Side-chain swaps in a minibinder against YkuD

The target was the putative L,D-transpeptidase YkuD from Bacillota.

Target sequence: MKKLLRVTAFIFIFLVAFYSPSQAFQDTSGQKPKGEVSLVIYTLERKLVVLDDGKPFKTFPVAVGTFETPTPIGLFRITEKSKWGEGFGSRWMRLSVPWGIYGIHGTNKPYSIGGFASHGCIRMHNRHVEEVYSWVKVGTKVYIVGGVDGPFTFGFRTLVQGSRGSDVVEVQKRLFNHGFYNGNFDGIYGSGTREAVKAFQKESGLKATGIVDEATYRALGIFRFE

Starting minibinder: PSEEERKLEEFKRAVADYFEFFLDMFAEFNEEEGLGLDMSKLGKEFRKGLKEVLESSSSVEELKENFPKFLLRVNDRILSEL

Modelled complex:
């Protein structure tokens, strides 16, 4: 029973992200979730949805990363919670992002909420983050989703050794599927990723630079719709 | 090819990539929730189904209608395994 509901809720996350415009969720002001809590961040809509046993419970506006410093996309978990974080407003909740330090936190810049304004963290009004903080635990699942173009929504950047991000994760997955990469999909462009890119480029008739340029994205089958 | 045909092919590729992202995340969900689903087998089945949906969609608008229906069928198929 609960497994069936959680599967359907998982599918619904992707249906909503695919259709994309605003969701209207019923306001449950003054109530708290009774079941297992998880979070969905819709980066294009700049909204955080609290799920209670997979059912939408409450929605909050958020700020997410800029186009140059985008918020990570993927399935993460809360790894740490703290109060009175410096520069993080009233609450800090760290995410299990392998390539950097990212979190959900409050802000002393409330005017930024609803925008693409951070260096990748998810900002909330202090009162909103205090509610979410009271409902989540270390280990709480956090789904961060984008649109159909995923991590490439705002364009392609050249990837080199030292690059980090959700776009590196996608390149690592493509290289794995082509048989050239055997490491973790950790979003860290290390020597293993560079050697896999070079091997892929050579097999594809490209110069084996170890740099993911436009020709290499195209050869990997990575493109943008919008 | 016309601009409309080019946009359709680009959208088909985007939808296929989006579905691969879904499959990757669902495979993690399957493991973490202990659902016991055979994602190698189901993944192959779902990729075939998507291919048919893409081939039968003759416009961006048609594919925007057909893909969500396909995801609902994927949901039903997964539930049938549980």
């Amino acid at each position: 029973m609960k497994k069936l509901l959680r599967v359907t809720a998982f599918i619904f996350i992707f249906l909503v992200a695919f259709y994309s415009p605003s969701q209207a969720f019923q306001d449950t002001s003054g109530q708290k979730p009774k079941g297992e809590v998880s979070l969905v961040i819709y980066t294009l809509e700049r909204k955080l949805v609290v799920l209670d046993d997979g059912k939408p419970f409450k929605t909050f506006p958020v700020a997410v990363g800029t186009f140059e410093t985008p918020t990570p996309i993927g399935l993460f978990r809360i790894t740490e919670k703290s109060k009175w974080g410096e520069g993080f407003g009233s609450r800090w909740m760290r995410l299990s992002v392998p390539w950097g330090i990212y979190g959900i936190h409050g802000t002393n810049k409330p005017y930024s909420i609803g925008g693409f304004a951070s260096h990748g963290c998810i900002r909330m009004h202090n009162r909103h983050v205090e509610e979410v903080y009271s409902w989540v635990k270390v280990g709480t699942k956090v789904y961060i989703v984008g649109g159909v173009d995923g991590p490439f929504t705002f364009g392609f950047r050249t990837l080199v050794q030292g690059s980090r991000g959700s776009d590196v994760v996608e390149v690592q997955k493509r290289l794995f599927n082509h048989g050239f990469y055997n490491g973790n999909f950790d979003g860290i462009y290390g020597s293993g990723t560079r050697e896999a890119v070079k091997a892929f480029q050579k097999e594809s008739g490209l110069k084996a630079t170890g740099i993911v340029d436009e020709a290499t994205y195209r050869a990997l089958g990575i493109f943008r719709f919008e | 090819p016309s601009e409309e045909e080019r946009k359709l092919e680009e959208f088909k590729r985007a939808v296929a990539d989006y579905f691969e992202f879904f499959l990757d995340m669902f495979a993690e969900f399957n493991e973490e929730e202990g659902l016991g689903l055979d994602m190698s087998k189901l993944g192959k089945e779902f990729r075939k189904g998507l291919k048919e949906v893409l081939e039968s969609s003759s416009s961006v608008e048609e594919l925007k209608e057909n893909f969500p229906k396909f995801l609902l069928r994927v949901n039903d198929r997964i539930l049938s395994e549980l």

All structures and binding outcomes here were computational predictions, and none was measured.

The first variant was M25V + E28Q + N75K. In the starting binder, Met25 on helix 1 lay against the target's Phe14, Gly74 and Leu75, while Glu28 only grazed that leucine. Binder Asn75, on helix 3, hydrogen-bonded to target Thr8 and touched Ile11. The result was a large predicted gain, and this became the current lead. Val25 settled against target Phe10 and Phe14, Gln28 hydrogen-bonded to the backbone of target Leu75, and Lys75 kept only the Ile11 contact. Glutamine can donate a hydrogen bond where charged glutamate cannot, which may have helped, but no swap was tested alone.

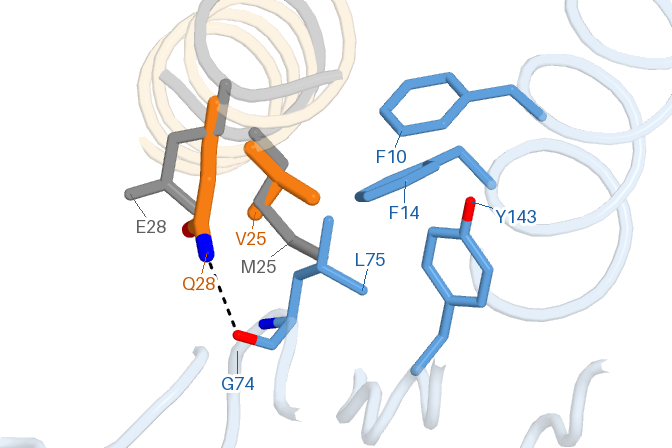
M25V and E28Q near target Phe10, Phe14, Gly74 and Leu75, with old side chains gray, new ones orange and target residues blue. These views use one predicted model apiece and draw its polar contacts as dashes; the text counts only contacts that most of the models share.

F22I + F67I changed two binder rings: Phe22 on helix 1, which touched target Phe10, Ile11 and Phe14, and Phe67 on helix 3, which touched target Phe18. This variant came out behind in the prediction. Ile67 still reached Phe18, but Ile22 retained only Phe14, and the binder's Tyr18 and Gln28 each lost a hydrogen bond to the target backbone. Isoleucine probably could not span the surface that the ring at position 22 had covered.

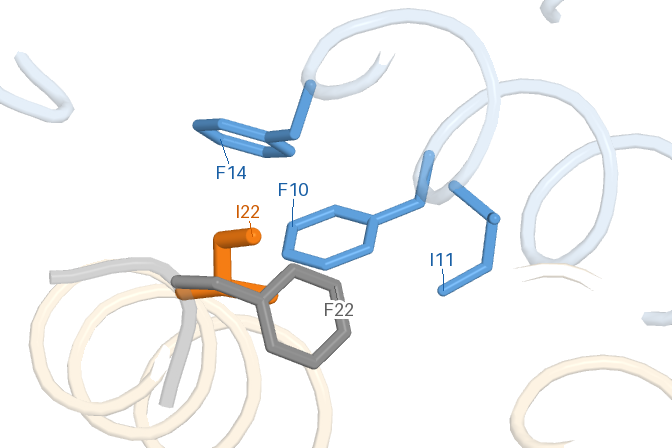
F22I beside target Phe10, Ile11 and Phe14.

Next came F11I + F26S, both on helix 1. Binder Phe11 bridged the target's Phe18 and Phe225, and binder Phe26 rested on target Phe10. The pair was predicted to be strongly deleterious. No reliable bound arrangement emerged, so there were no new contacts to inspect. Both swaps removed aromatic surface from hydrophobic patches, and either could have been responsible.

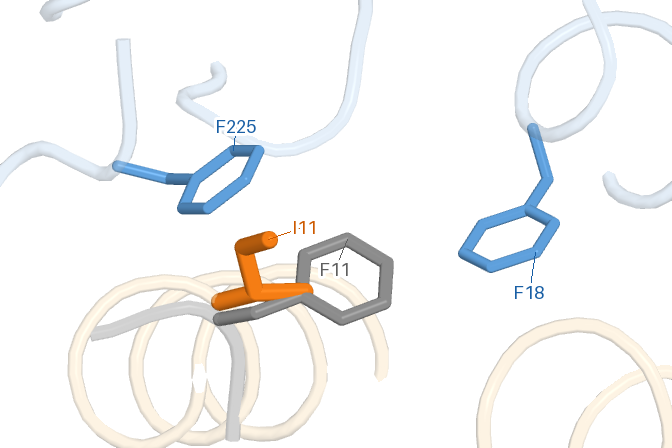
F11I laid onto the earlier design's pose, with target Phe18 and Phe225.

In E10V + F21L, the binder gave up Glu10, which leaned on target Phe225, and Phe21, which sat among target Phe14, Ile73 and Gly74. It was predicted to bind far more weakly than the current lead, and its placement on the target became uncertain. Leucine may have been too small to join a target helix and the neighbouring Ile73 segment as the ring had, although valine, a poor helix former, could also have hurt.

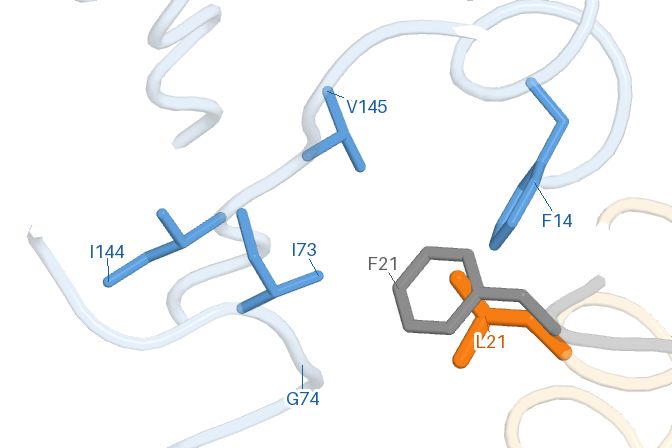
F21L with target Phe14, Ile73 and Gly74.

V25E + P68F + L71F involved two binder helices. Val25 had contacted target Phe10 and Phe14, while on helix 3 Pro68 met target Phe18 and Tyr19 and Leu71 met target Leu15. A large predicted loss followed, with no trustworthy model of the complex. Burying a carboxylate between aromatic rings is usually costly, and the two added phenylalanines might have crowded the interface as well.

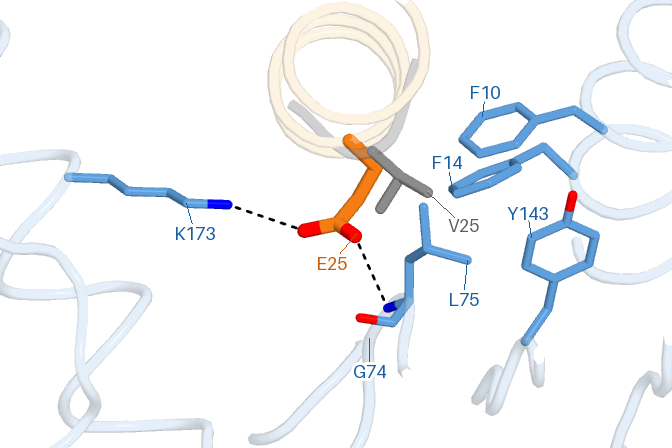
V25E amid target Phe10, Phe14, Leu75 and Lys173.

A14S + D17N altered binder Ala14, which touched target Val148 and Phe225, and binder Asp17, which formed a salt bridge with target Arg174. The variant came out ahead in the prediction and took over as the current lead. Ser14 hydrogen-bonded to target Asp149 and the backbone of Phe225, while Asn17 held Arg174 through a hydrogen bond. A small hydroxyl satisfying nearby polar groups seemed the likeliest benefit, though its effect was not isolated.

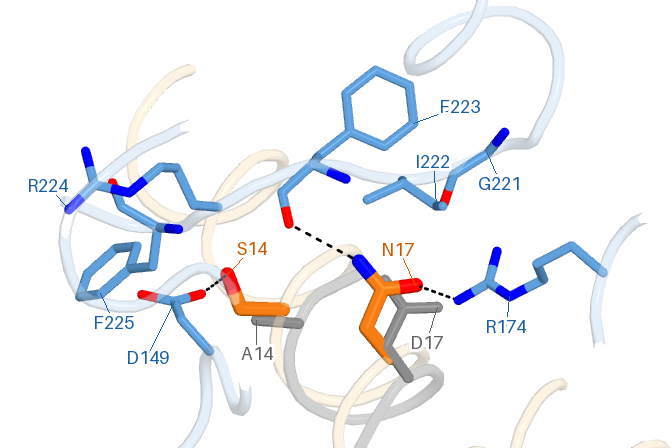
A14S and D17N near target Asp149, Arg174 and Phe225.

N17D + L50F replaced the binder's Asn17, hydrogen-bonded to target Arg174, and its Leu50, a helix 2 residue without lasting target contact. The combination was predicted to be neutral and was not kept. Asp17 regained the salt bridge but also sat close to the negative charge of target Glu170, so attraction and repulsion may have cancelled. Phe50 did not engage the target consistently.

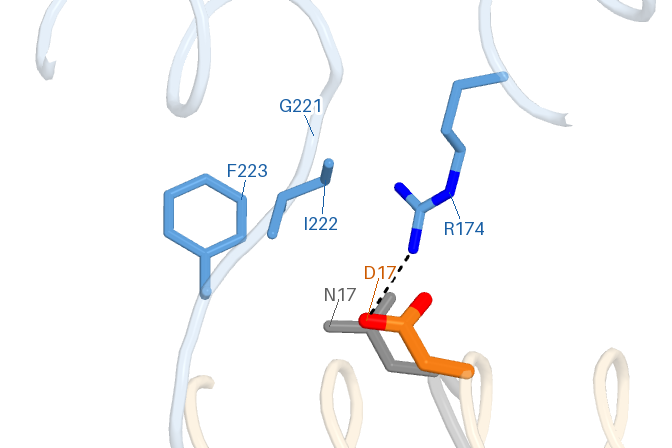
N17D next to target Arg174 and Phe223.

F26R + F29M acted farther along helix 1, where Phe26 touched target Phe10 and Phe29 lay across target Arg6, Val7, Phe10 and Lys141. These swaps were expected to reduce affinity sharply, and the binder could not be placed with confidence. A charged group and a flexible chain were presumably poor substitutes for the two rings around target Phe10.

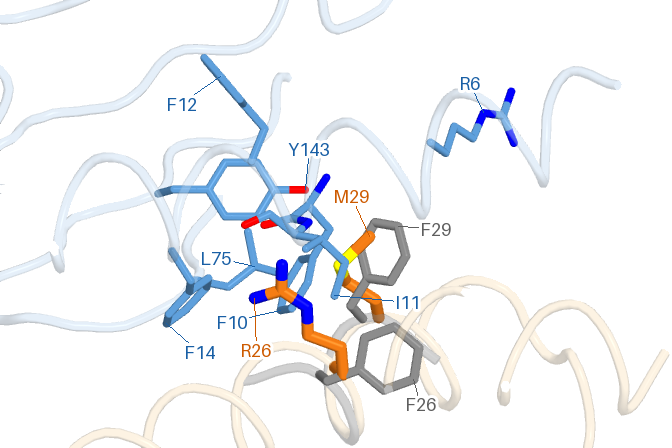
F29M and F26R laid onto the earlier design's pose, near target Arg6, Phe10 and Leu75.

With E31R + S58K, neither original residue made regular contact with the target: Glu31 was on binder helix 1 and Ser58 in a loop. The change was predicted to be beneficial and was carried forward. Arg31 and Lys58 found no stable partners on the target either, but binder Glu33 gained a salt bridge to target Arg77. Direct contacts did not explain the gain; an indirect effect of the altered surface charge was possible.

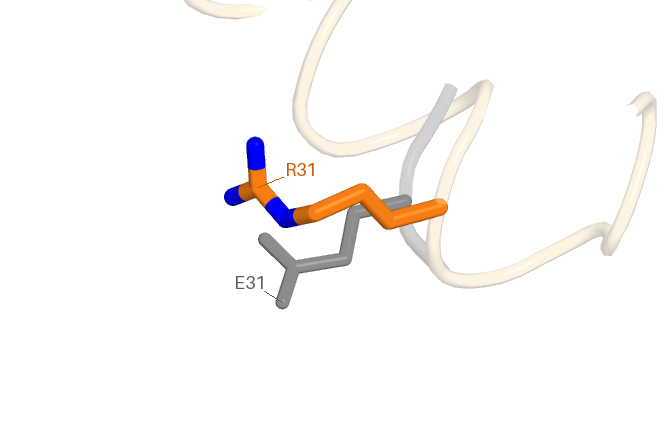
E31R, with no target residue near enough to be drawn.

R13T + V25A shortened binder Arg13, which lay on target Phe223, and binder Val25, which by then touched target Phe10, Phe14 and Leu75. The prediction put it far behind the current lead. Thr13 still met Phe223, but Ala25 reached only Phe14. The binder's Gln28 also lost its backbone hydrogen bond, and Glu33 its bridge to target Arg77. Valine's bulk may have helped seat this stretch of helix, keeping its polar neighbours in position.

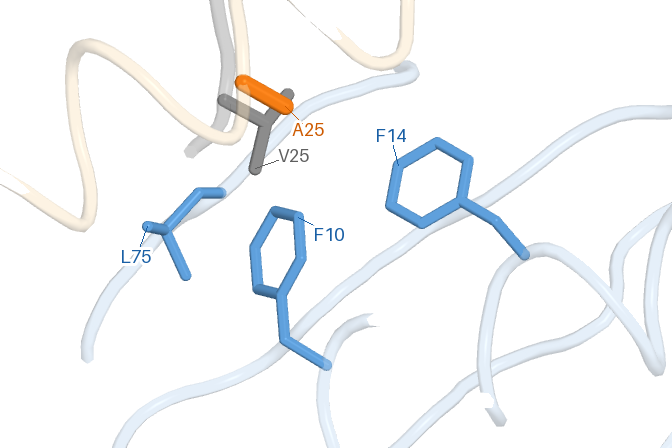
V25A facing target Phe10, Phe14 and Leu75.

N17D + L50F was then applied to the current lead, which now carried Arg31 and Lys58. As before, binder Asn17 hydrogen-bonded to target Arg174, and binder Leu50 had no persistent target contact. This time the pair was expected to enhance affinity, and both swaps were kept. Asp17 formed the salt bridge without the close approach to target Glu170, and Phe50 remained outside the interface. Binder Glu33 added packing against target Lys141, while binder Phe26 lost touch with target Val7. A less opposed charge pair might explain the difference, a reminder that identical swaps can fare differently in another background.

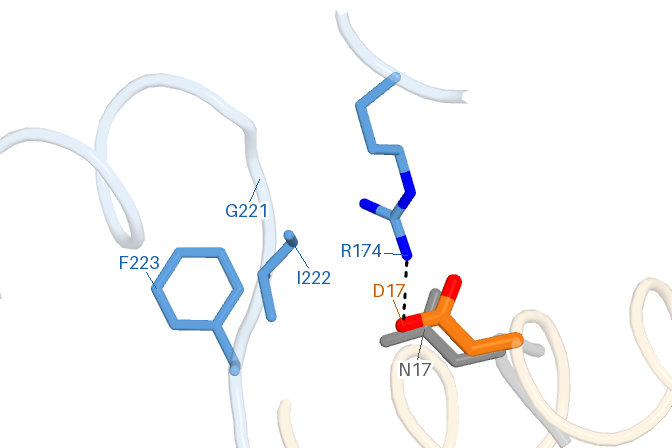
N17D with target Arg174, Gly221, Ile222 and Phe223.

K7R + R13F + D17F covered the early turns of helix 1. Lys7 had just brushed target Phe225, Arg13 had rested on target Phe223, and Asp17 had paired with target Arg174. The outcome was a predicted loss. Arg7 and Phe13 lay against Phe225 and Phe223 respectively, and Phe17 contacted target Glu170 and the stretch from Asp149 to Phe152. However, the salt bridge was gone, and binder Phe11 lost target Phe18 and Val148. The new packing apparently did not repay what it displaced.

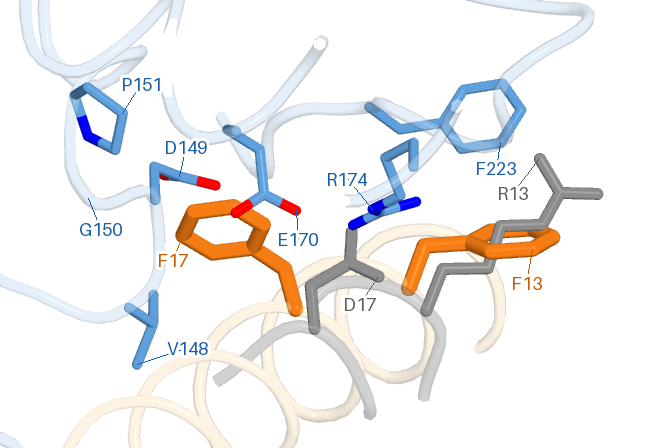
D17F and R13F near target Asp149, Pro151, Glu170, Arg174 and Phe223.

R13I + K75Y exchanged binder Arg13, on target Phe223, and binder Lys75, on target Ile11. This variant was predicted to bind more weakly. Ile13 kept its contact, and Tyr75 touched target Val7, Thr8 and Ile11 and hydrogen-bonded to Thr8, while binder Leu82 lost target Leu4. The contacts gave no clear explanation, though the bulky tyrosine might have nudged the end of helix 3 away.

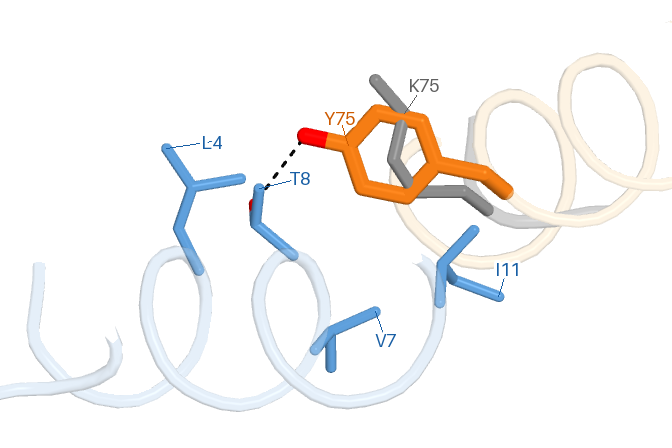
K75Y alongside target Leu4, Val7, Thr8 and Ile11.

In Y18W + F67L, both original binder residues touched target Phe18. Tyr18 also contacted target Phe14, Gly147 and Val148 and hydrogen-bonded to the backbone of Phe14 and Phe18. The swaps were predicted to be highly deleterious, leaving no dependable bound structure. Tryptophan lacks the hydroxyl that suited that backbone, and leucine offers less surface than phenylalanine, so both may have contributed.

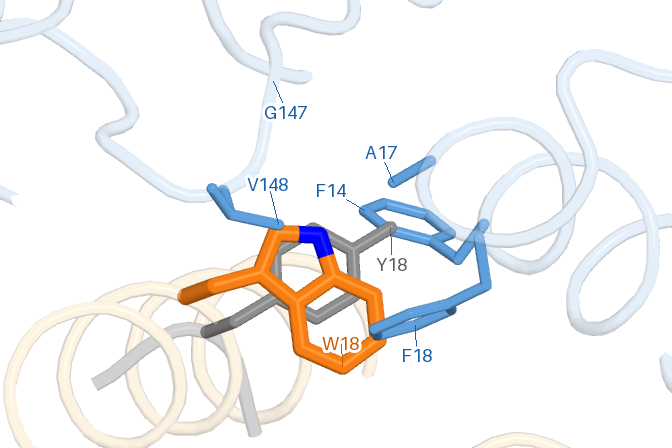
Y18W among target Phe14, Phe18, Gly147 and Val148.

F11M + E33D + L71A reached three separate patches. Binder Phe11 touched target Phe18, Val148 and Phe225; binder Glu33 formed salt bridges with target Arg6, Arg77 and Lys141; and binder Leu71 met target Leu15. Predicted binding fell steeply, and the modelled complex was too uncertain to read. Aspartate kept the charge but may have lacked the reach, while the other swaps probably thinned the hydrophobic packing.

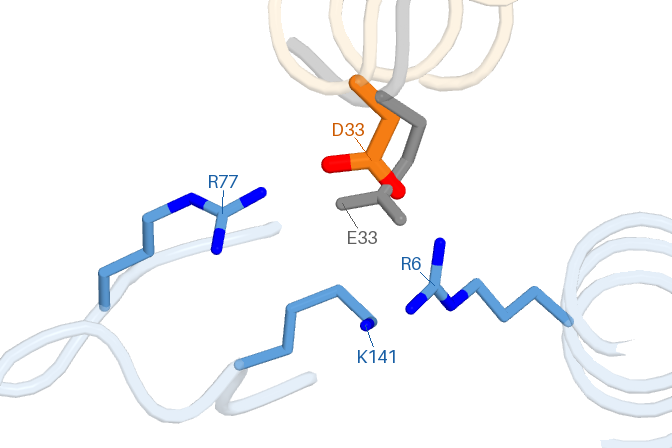
E33D laid onto the earlier design's pose, with target Arg6, Arg77 and Lys141.

K7W + Y18W put tryptophan in place of binder Lys7, which skimmed target Phe225, and binder Tyr18, with its hydrogen bonds to the backbone of target Phe14 and Phe18. It came out far behind in the prediction. Trp7 lay against Phe225, and Trp18 still touched target Phe14, Phe18 and Val148, but the hydrogen bonds and the Gly147 contact disappeared. Binder Phe11 also lost target Phe18. Both variants containing Y18W thus suggested that a larger ring could not replace tyrosine's hydroxyl and fit, although neither tested it alone.

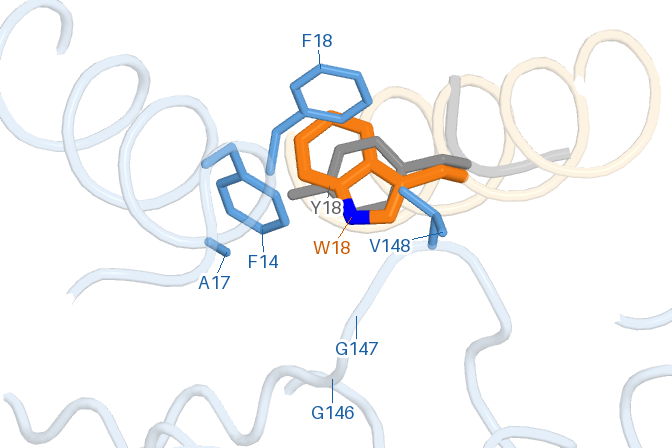
Y18W beside target Phe14, Ala17, Phe18 and Val148.

The best design was the one produced by the second N17D + L50F variant, and it was predicted to bind far more tightly than the start. It carried A14S + M25V + E28Q + E31R + L50F + S58K + N75K, with position 17 back at its original aspartate.

Final sequence: PSEEERKLEEFKRSVADYFEFFLDVFAQFNREEGLGLDMSKLGKEFRKGFKEVLESSKSVEELKENFPKFLLRVKDRILSEL

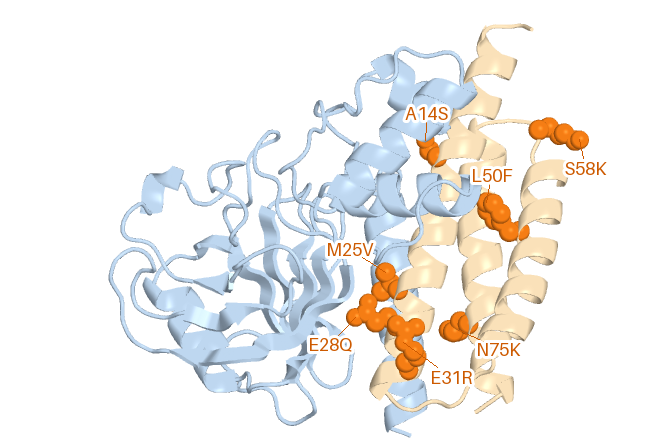
The whole final complex, with the target pale blue, the binder pale orange and side chains that differ from the start as orange spheres.

Since every variant combined swaps, the preferences at single positions were inferences. Overall, the predictions favored a broad hydrophobic face against the target's N-terminal helix, especially its Phe10, Phe14 and Phe18. On binder helix 1, that meant phenylalanine at 11, 21, 22, 26 and 29, valine at 25, and tyrosine at 18 to hydrogen-bond to the backbone. Binder Phe67, Pro68 and Leu71 completed the face from helix 3.

Around that core, the predictions favored polar groups with matching partners: binder Ser14 for target Asp149 and the Phe225 backbone, Asp17 for target Arg174 (with asparagine a workable alternative), Gln28 for the target's Leu75 backbone, and Glu33 for the target's Arg6, Arg77 and Lys141. They also favored keeping binder Arg13 and Lys75, with Arg31 and Lys58 together outside the interface. The changes to avoid, by these predictions, were trimming the core rings, putting alanine at 25, adding charge to the hydrophobic face, and trading the polar contacts at 17 or 18 for extra aromatic bulk.